Mutational analysis of a nanobody designed against a Sulfurimonas phage protein

The target was a phage protein from Sulfurimonas, with the sequence: MSRVIIEKECGCFKRSDYQNNVEYATKEEALTQALEIAKDMNEVFCKKHVFQAVENGDDIVIKVDMN

The starting nanobody, numbered sequentially like the target, was: QVQLVESGGGLVQAGDSLRLSCAASGRTFSDYYMGWFRQALGKEREFVAVILSSFGGGYYTDSVKGRFTISRDNAKNTVYLQMNSLKPEDTAVYYCARIKDTEVGDVEDESEYAYWGQGTQVTVSS

Here is the predicted structure of the unmutated complex.
Amino acid sequence: MSRVIIEKECGCFKRSDYQNNVEYATKEEALTQALEIAKDMNEVFCKKHVFQAVENGDDIVIKVDMN
Amino acid sequence: QVQLVESGGGLVQAGDSLRLSCAASGRTFSDYYMGWFRQALGKEREFVAVILSSFGGGYYTDSVKGRFTISRDNAKNTVYLQMNSLKPEDTAVYYCARIKDTEVGDVEDESEYAYWGQGTQVTVSS
């Protein structure tokens, strides 16, 4: 079991239907979803942040940095 | 090329629900952001919601978050806007739109959208 963890829940995240700490059956599935989520976040959210999916053990973390 | 047709608008009371539909032509609509805008009489057109490609979930303007839900049925090439707990200030013409084929700048900016429906009127009486 692998989770997709969003490092910081910014204001744009609160305006979305995204859920934090979503669990997936495999790490491969979690990584695939996290890459698509990060792409959407970079394209849809305000440009104050940059989102990047990074592996962390059995989990995937979407890191949130200032742009 | 791409055609968008909205339906489901009407006259309802405050607190009621409505579901808007937007039927899109083309089999690749799931690869593009699709959204809803609205224009009240005498106002500029404003962003309401956009469908996110990764989940089929949405991103919303603050005034509708928690009341409206955008969703997508890829088999029918249709985007929906479920509008709950409607208020008189939600009265507007609602437009469905699809993003340009280019890189996205600001999904809330209507200039990023190349294809627009004709609009459907939603009127919420108090």

All structures and binding outcomes described here were computed by a prediction model rather than measured.

Mutant 1 carried Tyr33→Phe in CDR1 and Val107→Phe in CDR3, and ranked far worse than the starting nanobody, which served as the template. Binder Tyr33 had hydrogen-bonded to Asp40 and Glu43 on a target helix, and both replaced residues had packed against target Val44. The mutant could not be placed reliably; the missing hydroxyl or the added bulk at 107 may have been responsible.

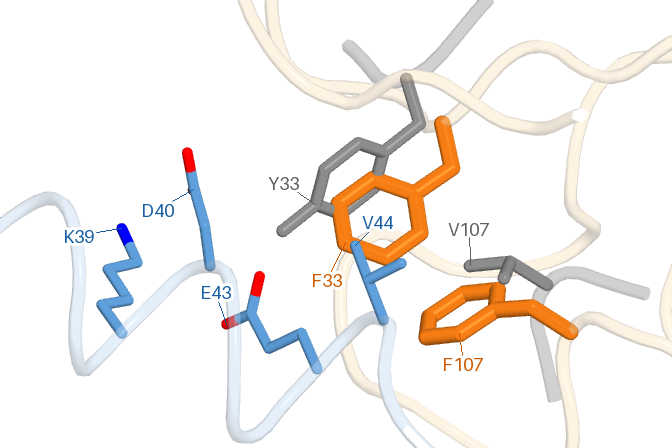
Tyr33→Phe and Val107→Phe, with old side chains in gray, new ones in orange, and target Lys39, Asp40, Glu43 and Val44 in blue. Dashes in these pictures mark polar contacts in a single prediction; the text follows the consensus of the predictions, so the two can differ.

With Tyr33→Ala and the CDR2 mutation Tyr59→Arg, mutant 2 had far lower predicted affinity. Binder Tyr59 had lain against target Cys12, Arg15, Ser16, Val44 and Phe45, and hydrogen-bonded to Arg15. No dependable complex emerged, plausibly because two contacting rings were removed and a positive charge was introduced beside target Arg15.

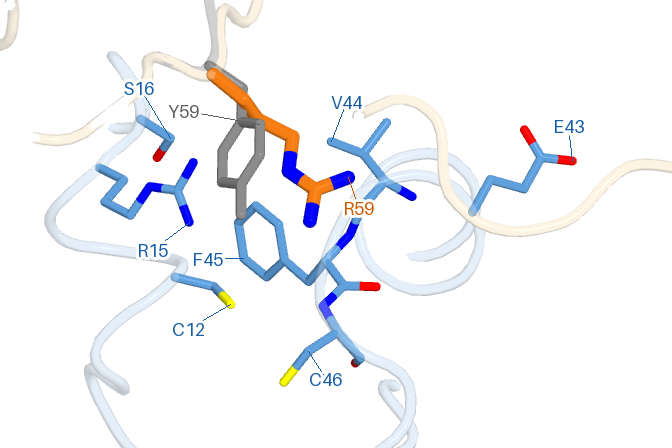
Tyr59→Arg laid onto the template's pose, near target Cys12, Arg15, Val44 and Phe45.

Mutant 3, Ser53→Tyr in CDR2 with Val104→Lys in CDR3, ranked about level with the template and was not retained. Binder residue 53 lost its side-chain hydrogen bond to target Asp40 but kept the backbone one, while residue 104 gave up only marginal contact with target Glu43 and Lys47. Neither original side chain appeared essential.

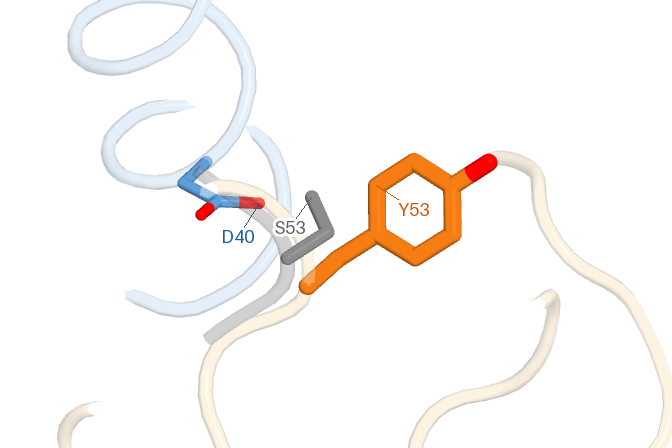
Ser53→Tyr beside target Asp40.

Gly58→His in CDR2 and Gly105→Trp in CDR3, combined in mutant 4, were expected to hurt binding greatly. Binder Gly58 had formed a main-chain hydrogen bond with the target loop residue Asp17, and Gly105 had grazed target Glu43 and Lys47. The new binding mode was uncertain, but either site may have needed the small size or backbone freedom of glycine.

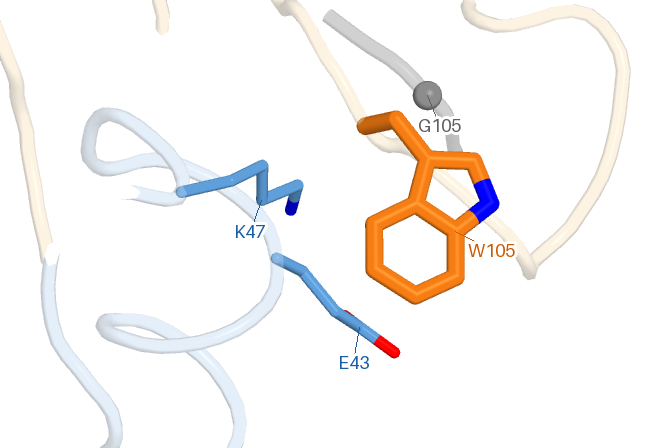
Gly105→Trp laid onto the template's pose, near target Glu43 and Lys47.

Mutant 5 paired Ser53→Thr with Gly58→Leu and ranked much lower, with no well-defined placement on the target. Threonine retains a hydroxyl that could bond to target Asp40, and binder position 53 had already tolerated tyrosine. Disturbed backbone pairing between binder residue 58 and target Asp17 therefore seemed the likelier cause.

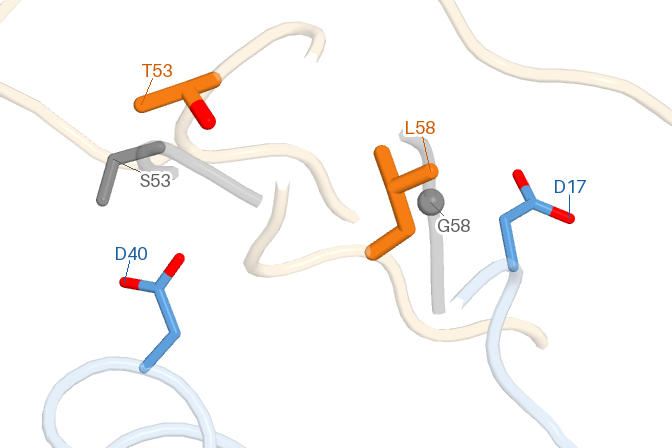
Gly58→Leu and Ser53→Thr laid onto the template's pose, with target Asp17 and Asp40.

The CDR2 mutations Leu52→Met and Ser54→Lys left predicted affinity essentially unchanged in mutant 6, and the template stood. Methionine preserved leucine's packing against target Tyr18 and Val44 and also reached Asp40. Lysine lost serine's hydrogen bonds to target Tyr18 and Asp40 and merely brushed Glu36, suggesting that those bonds were dispensable or offset by the new packing.

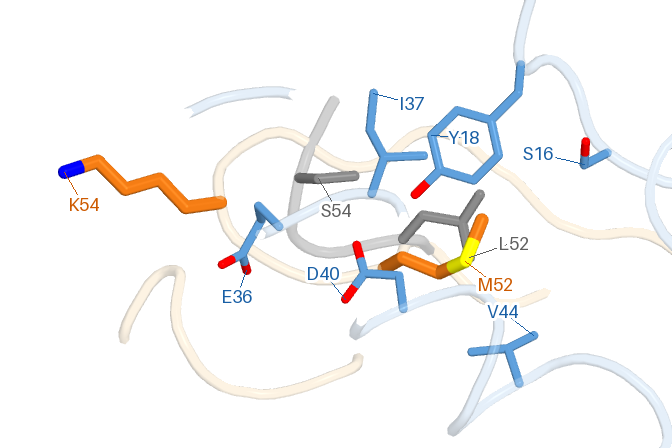
Leu52→Met and Ser54→Lys with target Tyr18, Glu36, Asp40 and Val44.

Mutant 7, bearing Leu52→Arg and Val107→Met, ranked far worse. Both original side chains had rested against target Val44, and no trustworthy arrangement was found for their replacements. Burying a charged group at the largely nonpolar contact with target Tyr18 and Val44 could have been costly.

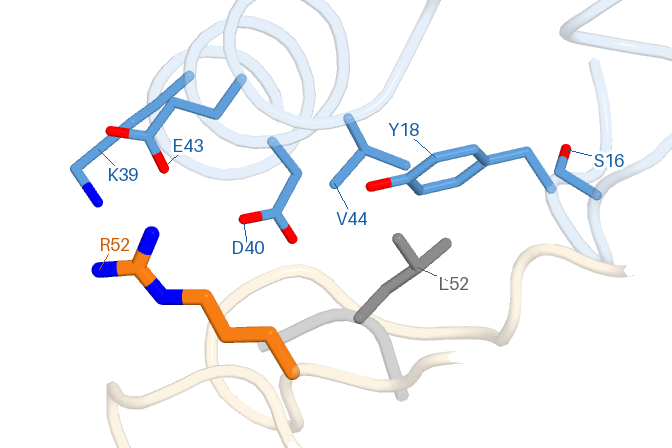
Leu52→Arg laid onto the template's pose, near target Tyr18, Asp40 and Val44.

Mutant 8 combined Gly57→Ser in CDR2 with Ile99→Thr and Glu103→Arg in CDR3, and ranked about the same. Binder Ser57 packed against target Tyr18, where glycine had only skimmed target Asp17. Binder Arg103 and Val104 gained packing against target Glu43, while residue 99 remained outside the interface. The added contacts brought no net predicted benefit, and the mutant was set aside.

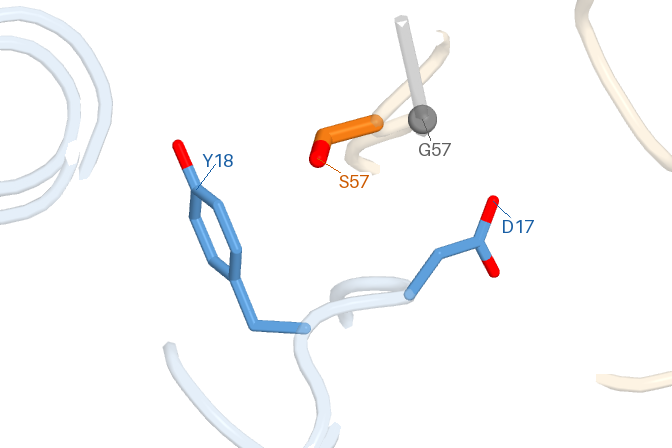
Gly57→Ser beside target Asp17 and Tyr18.

For mutant 9, with Leu52→Phe, Ser54→Glu and Tyr59→Trp, predicted affinity was much lower. Its contacts could not be assigned with confidence. The larger rings may have fitted poorly around target Val44, and glutamate put a negative charge where serine had sat beside target Glu36 and Asp40.

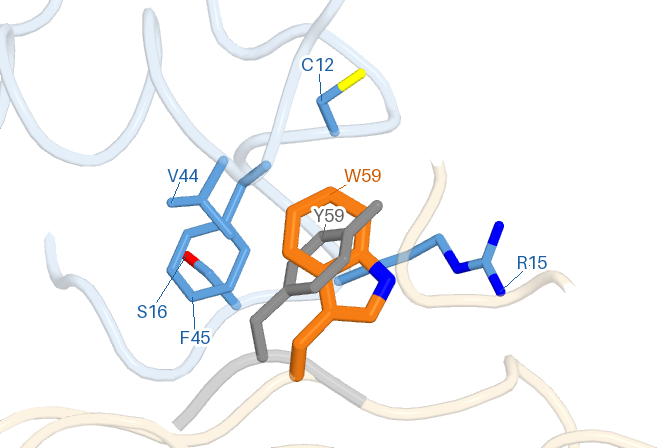
Tyr59→Trp with target Cys12, Arg15, Ser16, Val44 and Phe45.

Leu52→Ile and Val107→Leu made little difference to the ranking of mutant 10 and were not adopted. Both new side chains maintained packing against target Val44, and isoleucine also met target Tyr18 and Asp40. Binder Ser53 lost its hydrogen bonds to target Asp40, while binder Val104 gained contact with target Glu43. Conservative aliphatic exchanges thus appeared tolerable.

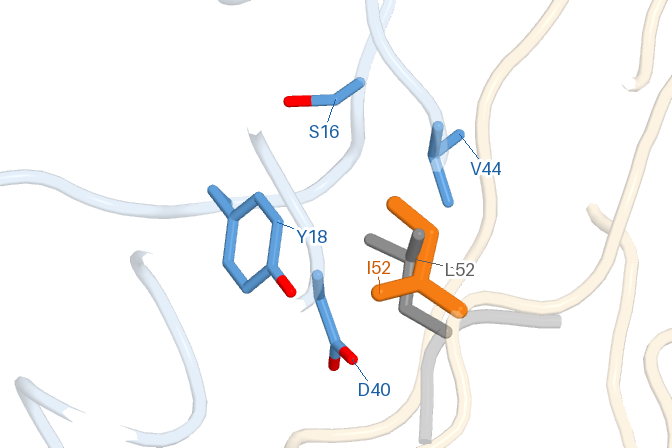
Leu52→Ile with target Ser16, Tyr18, Asp40 and Val44.

Mutant 11 introduced Tyr33→His, Leu52→Trp and Ser54→Tyr, and ranked far lower. The original residues had together engaged target Tyr18 and the helix from Glu36 to Val44. No reliable complex was obtained, perhaps because the bulky rings at 52 and 54 crowded this surface or histidine could not reproduce tyrosine's hydrogen bonds.

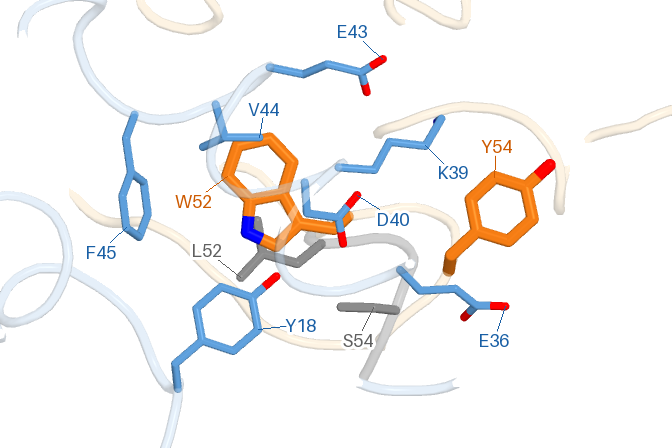
Leu52→Trp and Ser54→Tyr laid onto the template's pose, near target Tyr18, Glu36, Asp40 and Val44.

In mutant 12, Gly57→Ala and Tyr59→Val were together expected to hurt binding. The binder's position became uncertain. Glycine had scarcely touched target Asp17, whereas tyrosine had spanned the surface from target Arg15 to Phase45, which a short valine with no hydroxyl probably could not do.

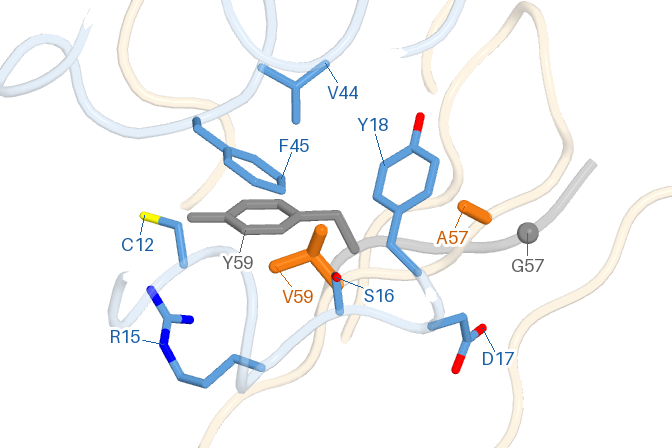
Tyr59→Val and Gly57→Ala with target Arg15, Asp17, Tyr18 and Phe45.

Mutant 13, carrying Glu103→Arg and Asp106→Trp in CDR3, ranked better and became the template. Neither acidic residue had made a persistent contact. Binder Arg103 now packed against target Glu43 and hydrogen-bonded to its backbone, despite the like charge of target Lys47 nearby. Binder Trp106 bonded to the backbone of target Val44 and lay against Phe45 and Cys46. Extending the interface over the end of the helix probably helped, although neither mutation was tested alone.

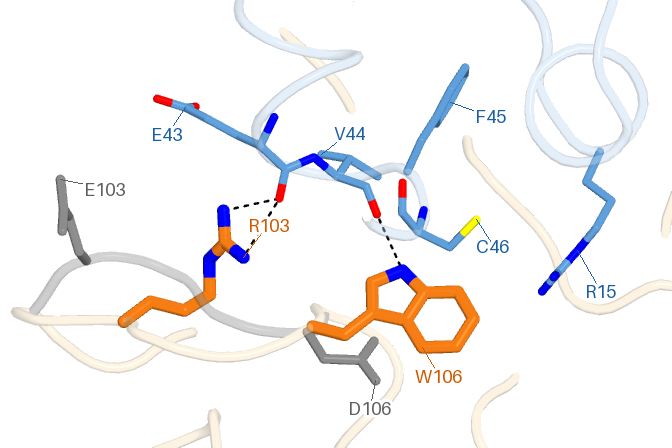
Glu103→Arg and Asp106→Trp near target Glu43, Val44, Phe45 and Cys46, with the old binder laid onto the new pose.

Adding Phe55→Arg and Gly56→Pro in CDR2 gave mutant 14, whose predicted affinity was far lower. Binder Phe55, initially against target Tyr18 and Ile37, had no stable contact in this template. Arginine reached target Tyr18 and hydrogen-bonded to Gln33, while residue 56 stayed clear of the target. Binder Leu52 and Tyr59 gained interactions with target Phe45, and binder Tyr33 lost its bonds to target Asp40 and Glu43. These mixed changes did not readily explain so large a drop.

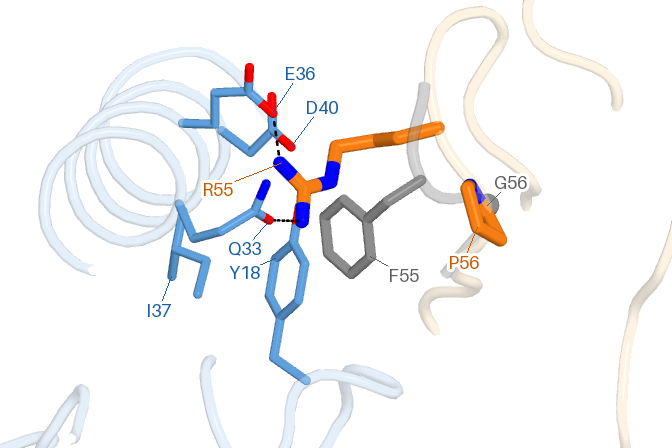
Phe55→Arg and Gly56→Pro with target Tyr18, Gln33, Glu36 and Ile37.

Mutant 15 combined Phe55→Arg with Gly57→Ile and Trp106→Leu; it ranked higher, and all three mutations entered the template. Binder Arg55 hydrogen-bonded to target Gln33 and packed against Glu36. Isoleucine supplied packing against target Tyr18 and Phe45 that glycine had lacked, while leucine gave up tryptophan's hydrogen bond but contacted target Phe45 and Lys47. Binder Leu52 and Val107 also met target Phe45, suggesting a favorable hydrophobic cluster around that ring. Binder Tyr33 lost the same bonds as in mutant 14, so that loss did not by itself decide the ranking.

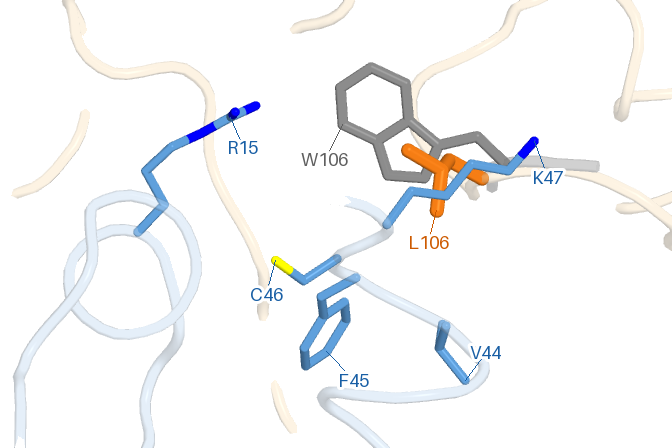
Trp106→Leu with target Val44, Phe45, Cys46 and Lys47.

Arg55→Val and Ile57→Leu, in mutant 16, were expected to hurt substantially. Valine lost the hydrogen bond to target Gln33, and leucine contacted target Asp17 and Tyr18 but missed Phase45. Binder Leu52 and Leu106 also left that ring, although binder Tyr33 regained its bonds to target Asp40 and Glu43. The cluster seemed to matter more than those bonds, and may have depended on the branching of isoleucine.

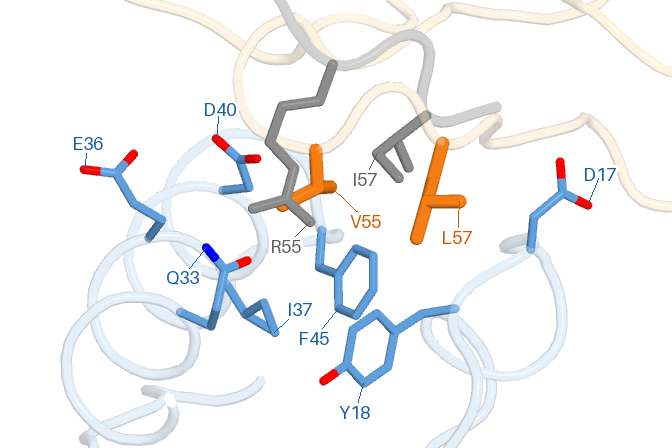
Arg55→Val and Ile57→Leu with target Tyr18, Gln33, Glu36 and Phe45.

Mutant 17, with Leu52→Met, Gly56→Asp and the CDR3 mutation Glu108→Ala, ranked far worse. Alanine removed the salt bridge to target Arg15, and aspartate found no lasting partner. Binder residue 52 exchanged target Phe45 for Tyr18, Asp40 and Val44, binder Leu106 also lost Phe45, and binder Tyr60 lost a backbone hydrogen bond to target Arg15. A weaker hold on both Arg15 and Phase45 of the target could account for the result.

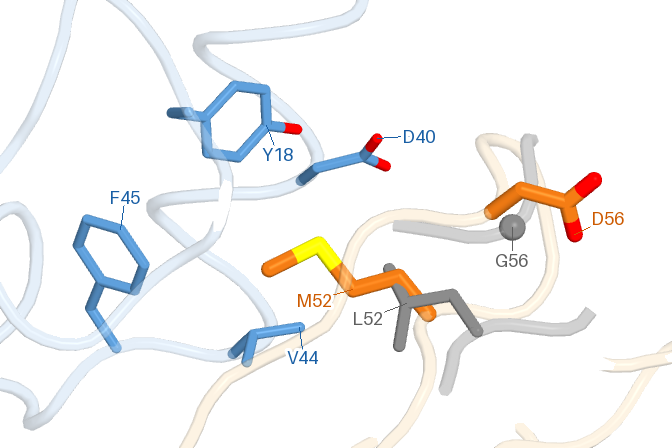
Leu52→Met and Gly56→Asp with target Tyr18, Asp40, Val44 and Phase45.

Tyr33→Lys and Tyr59→Ile gave mutant 18 a much lower predicted affinity. Lysine packed against target Val44, which binder Tyr33 had only grazed in this template. Isoleucine contacted target Val44 and Phase45, but lacked tyrosine's packing against target Cys12, Arg15 and Ser16 and its hydrogen bonds to Arg15 and the Phe45 backbone. Those losses were a plausible cause, consistent with the other mutants altered at position 59.

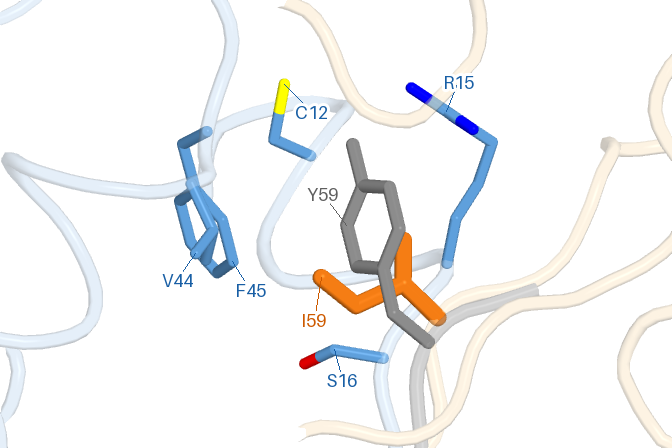
Tyr59→Ile with target Cys12, Arg15, Ser16, Val44 and Phe45.

Mutant 19 carried Tyr33→Asn and Gly56→Pro, and ranked better, so both were kept. Binder Asn33 made no consistent contact, Pro56 only brushed target Asp17 as glycine had, and binder Leu106 gained packing against target Val44. The contacts explained little of the gain. Proline may have stiffened CDR2, but its presence in mutant 14 suggested that any benefit depended on the surrounding sequence.

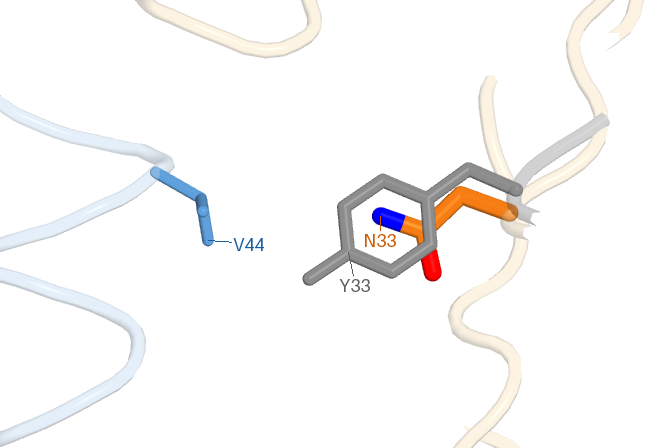
Tyr33→Asn with target Val44.

Mutant 19 was the best design overall, ranking far better than the starting nanobody and having a confidently predicted interface. It carried Tyr33→Asn, Phe55→Arg, Gly56→Pro, Gly57→Ile, Glu103→Arg and Asp106→Leu, giving the sequence: QVQLVESGGGLVQAGDSLRLSCAASGRTFSDYNMGWFRQALGKEREFVAVILSSRPIGYYTDSVKGRFTISRDNAKNTVYLQMNSLKPEDTAVYYCARIKDTRVGLVEDESEYAYWGQGTQVTVSS

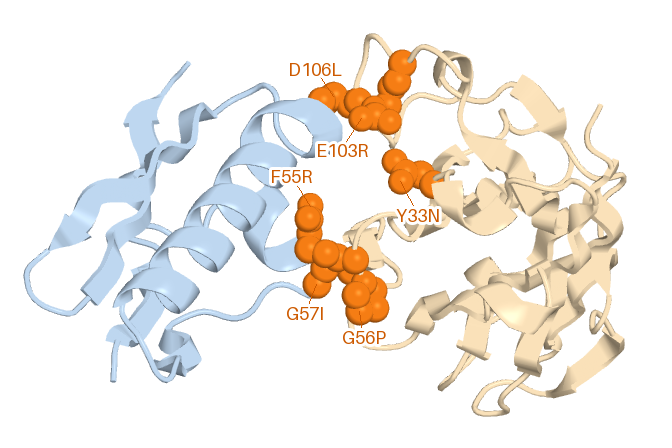
The whole final complex, with the target in pale blue, the binder in pale orange and side chains that differ from the start as orange spheres.

Taken together, the predictions favored a binder that gripped target residues Arg15 to Asp17 through polar contacts and covered target Val44 and Phase45 with aliphatic side chains. The polar contacts came from the backbones of binder Gly58 and framework Tyr60, and from the salt bridge of Glu108. The aliphatic cover came from binder Leu52, Ile57, Leu106 and Val107, with the ring and hydroxyl of Tyr59 linking the two regions. Arginine appeared to suit the acidic helix: in the final model, binder Arg55 formed a salt bridge with target Glu36 and a hydrogen bond to Tyr18, while binder Arg103 lay against target Val44. Binder position 33 no longer needed tyrosine in this arrangement.

Because every mutant carried several mutations, the preferences of single positions remained inferences. With that caveat, the predictions favored keeping binder Gly58, Tyr59 and an acidic residue at 108, and avoiding charged or aromatic residues at 52 and changes that drew the aliphatic side chains away from target Phe45.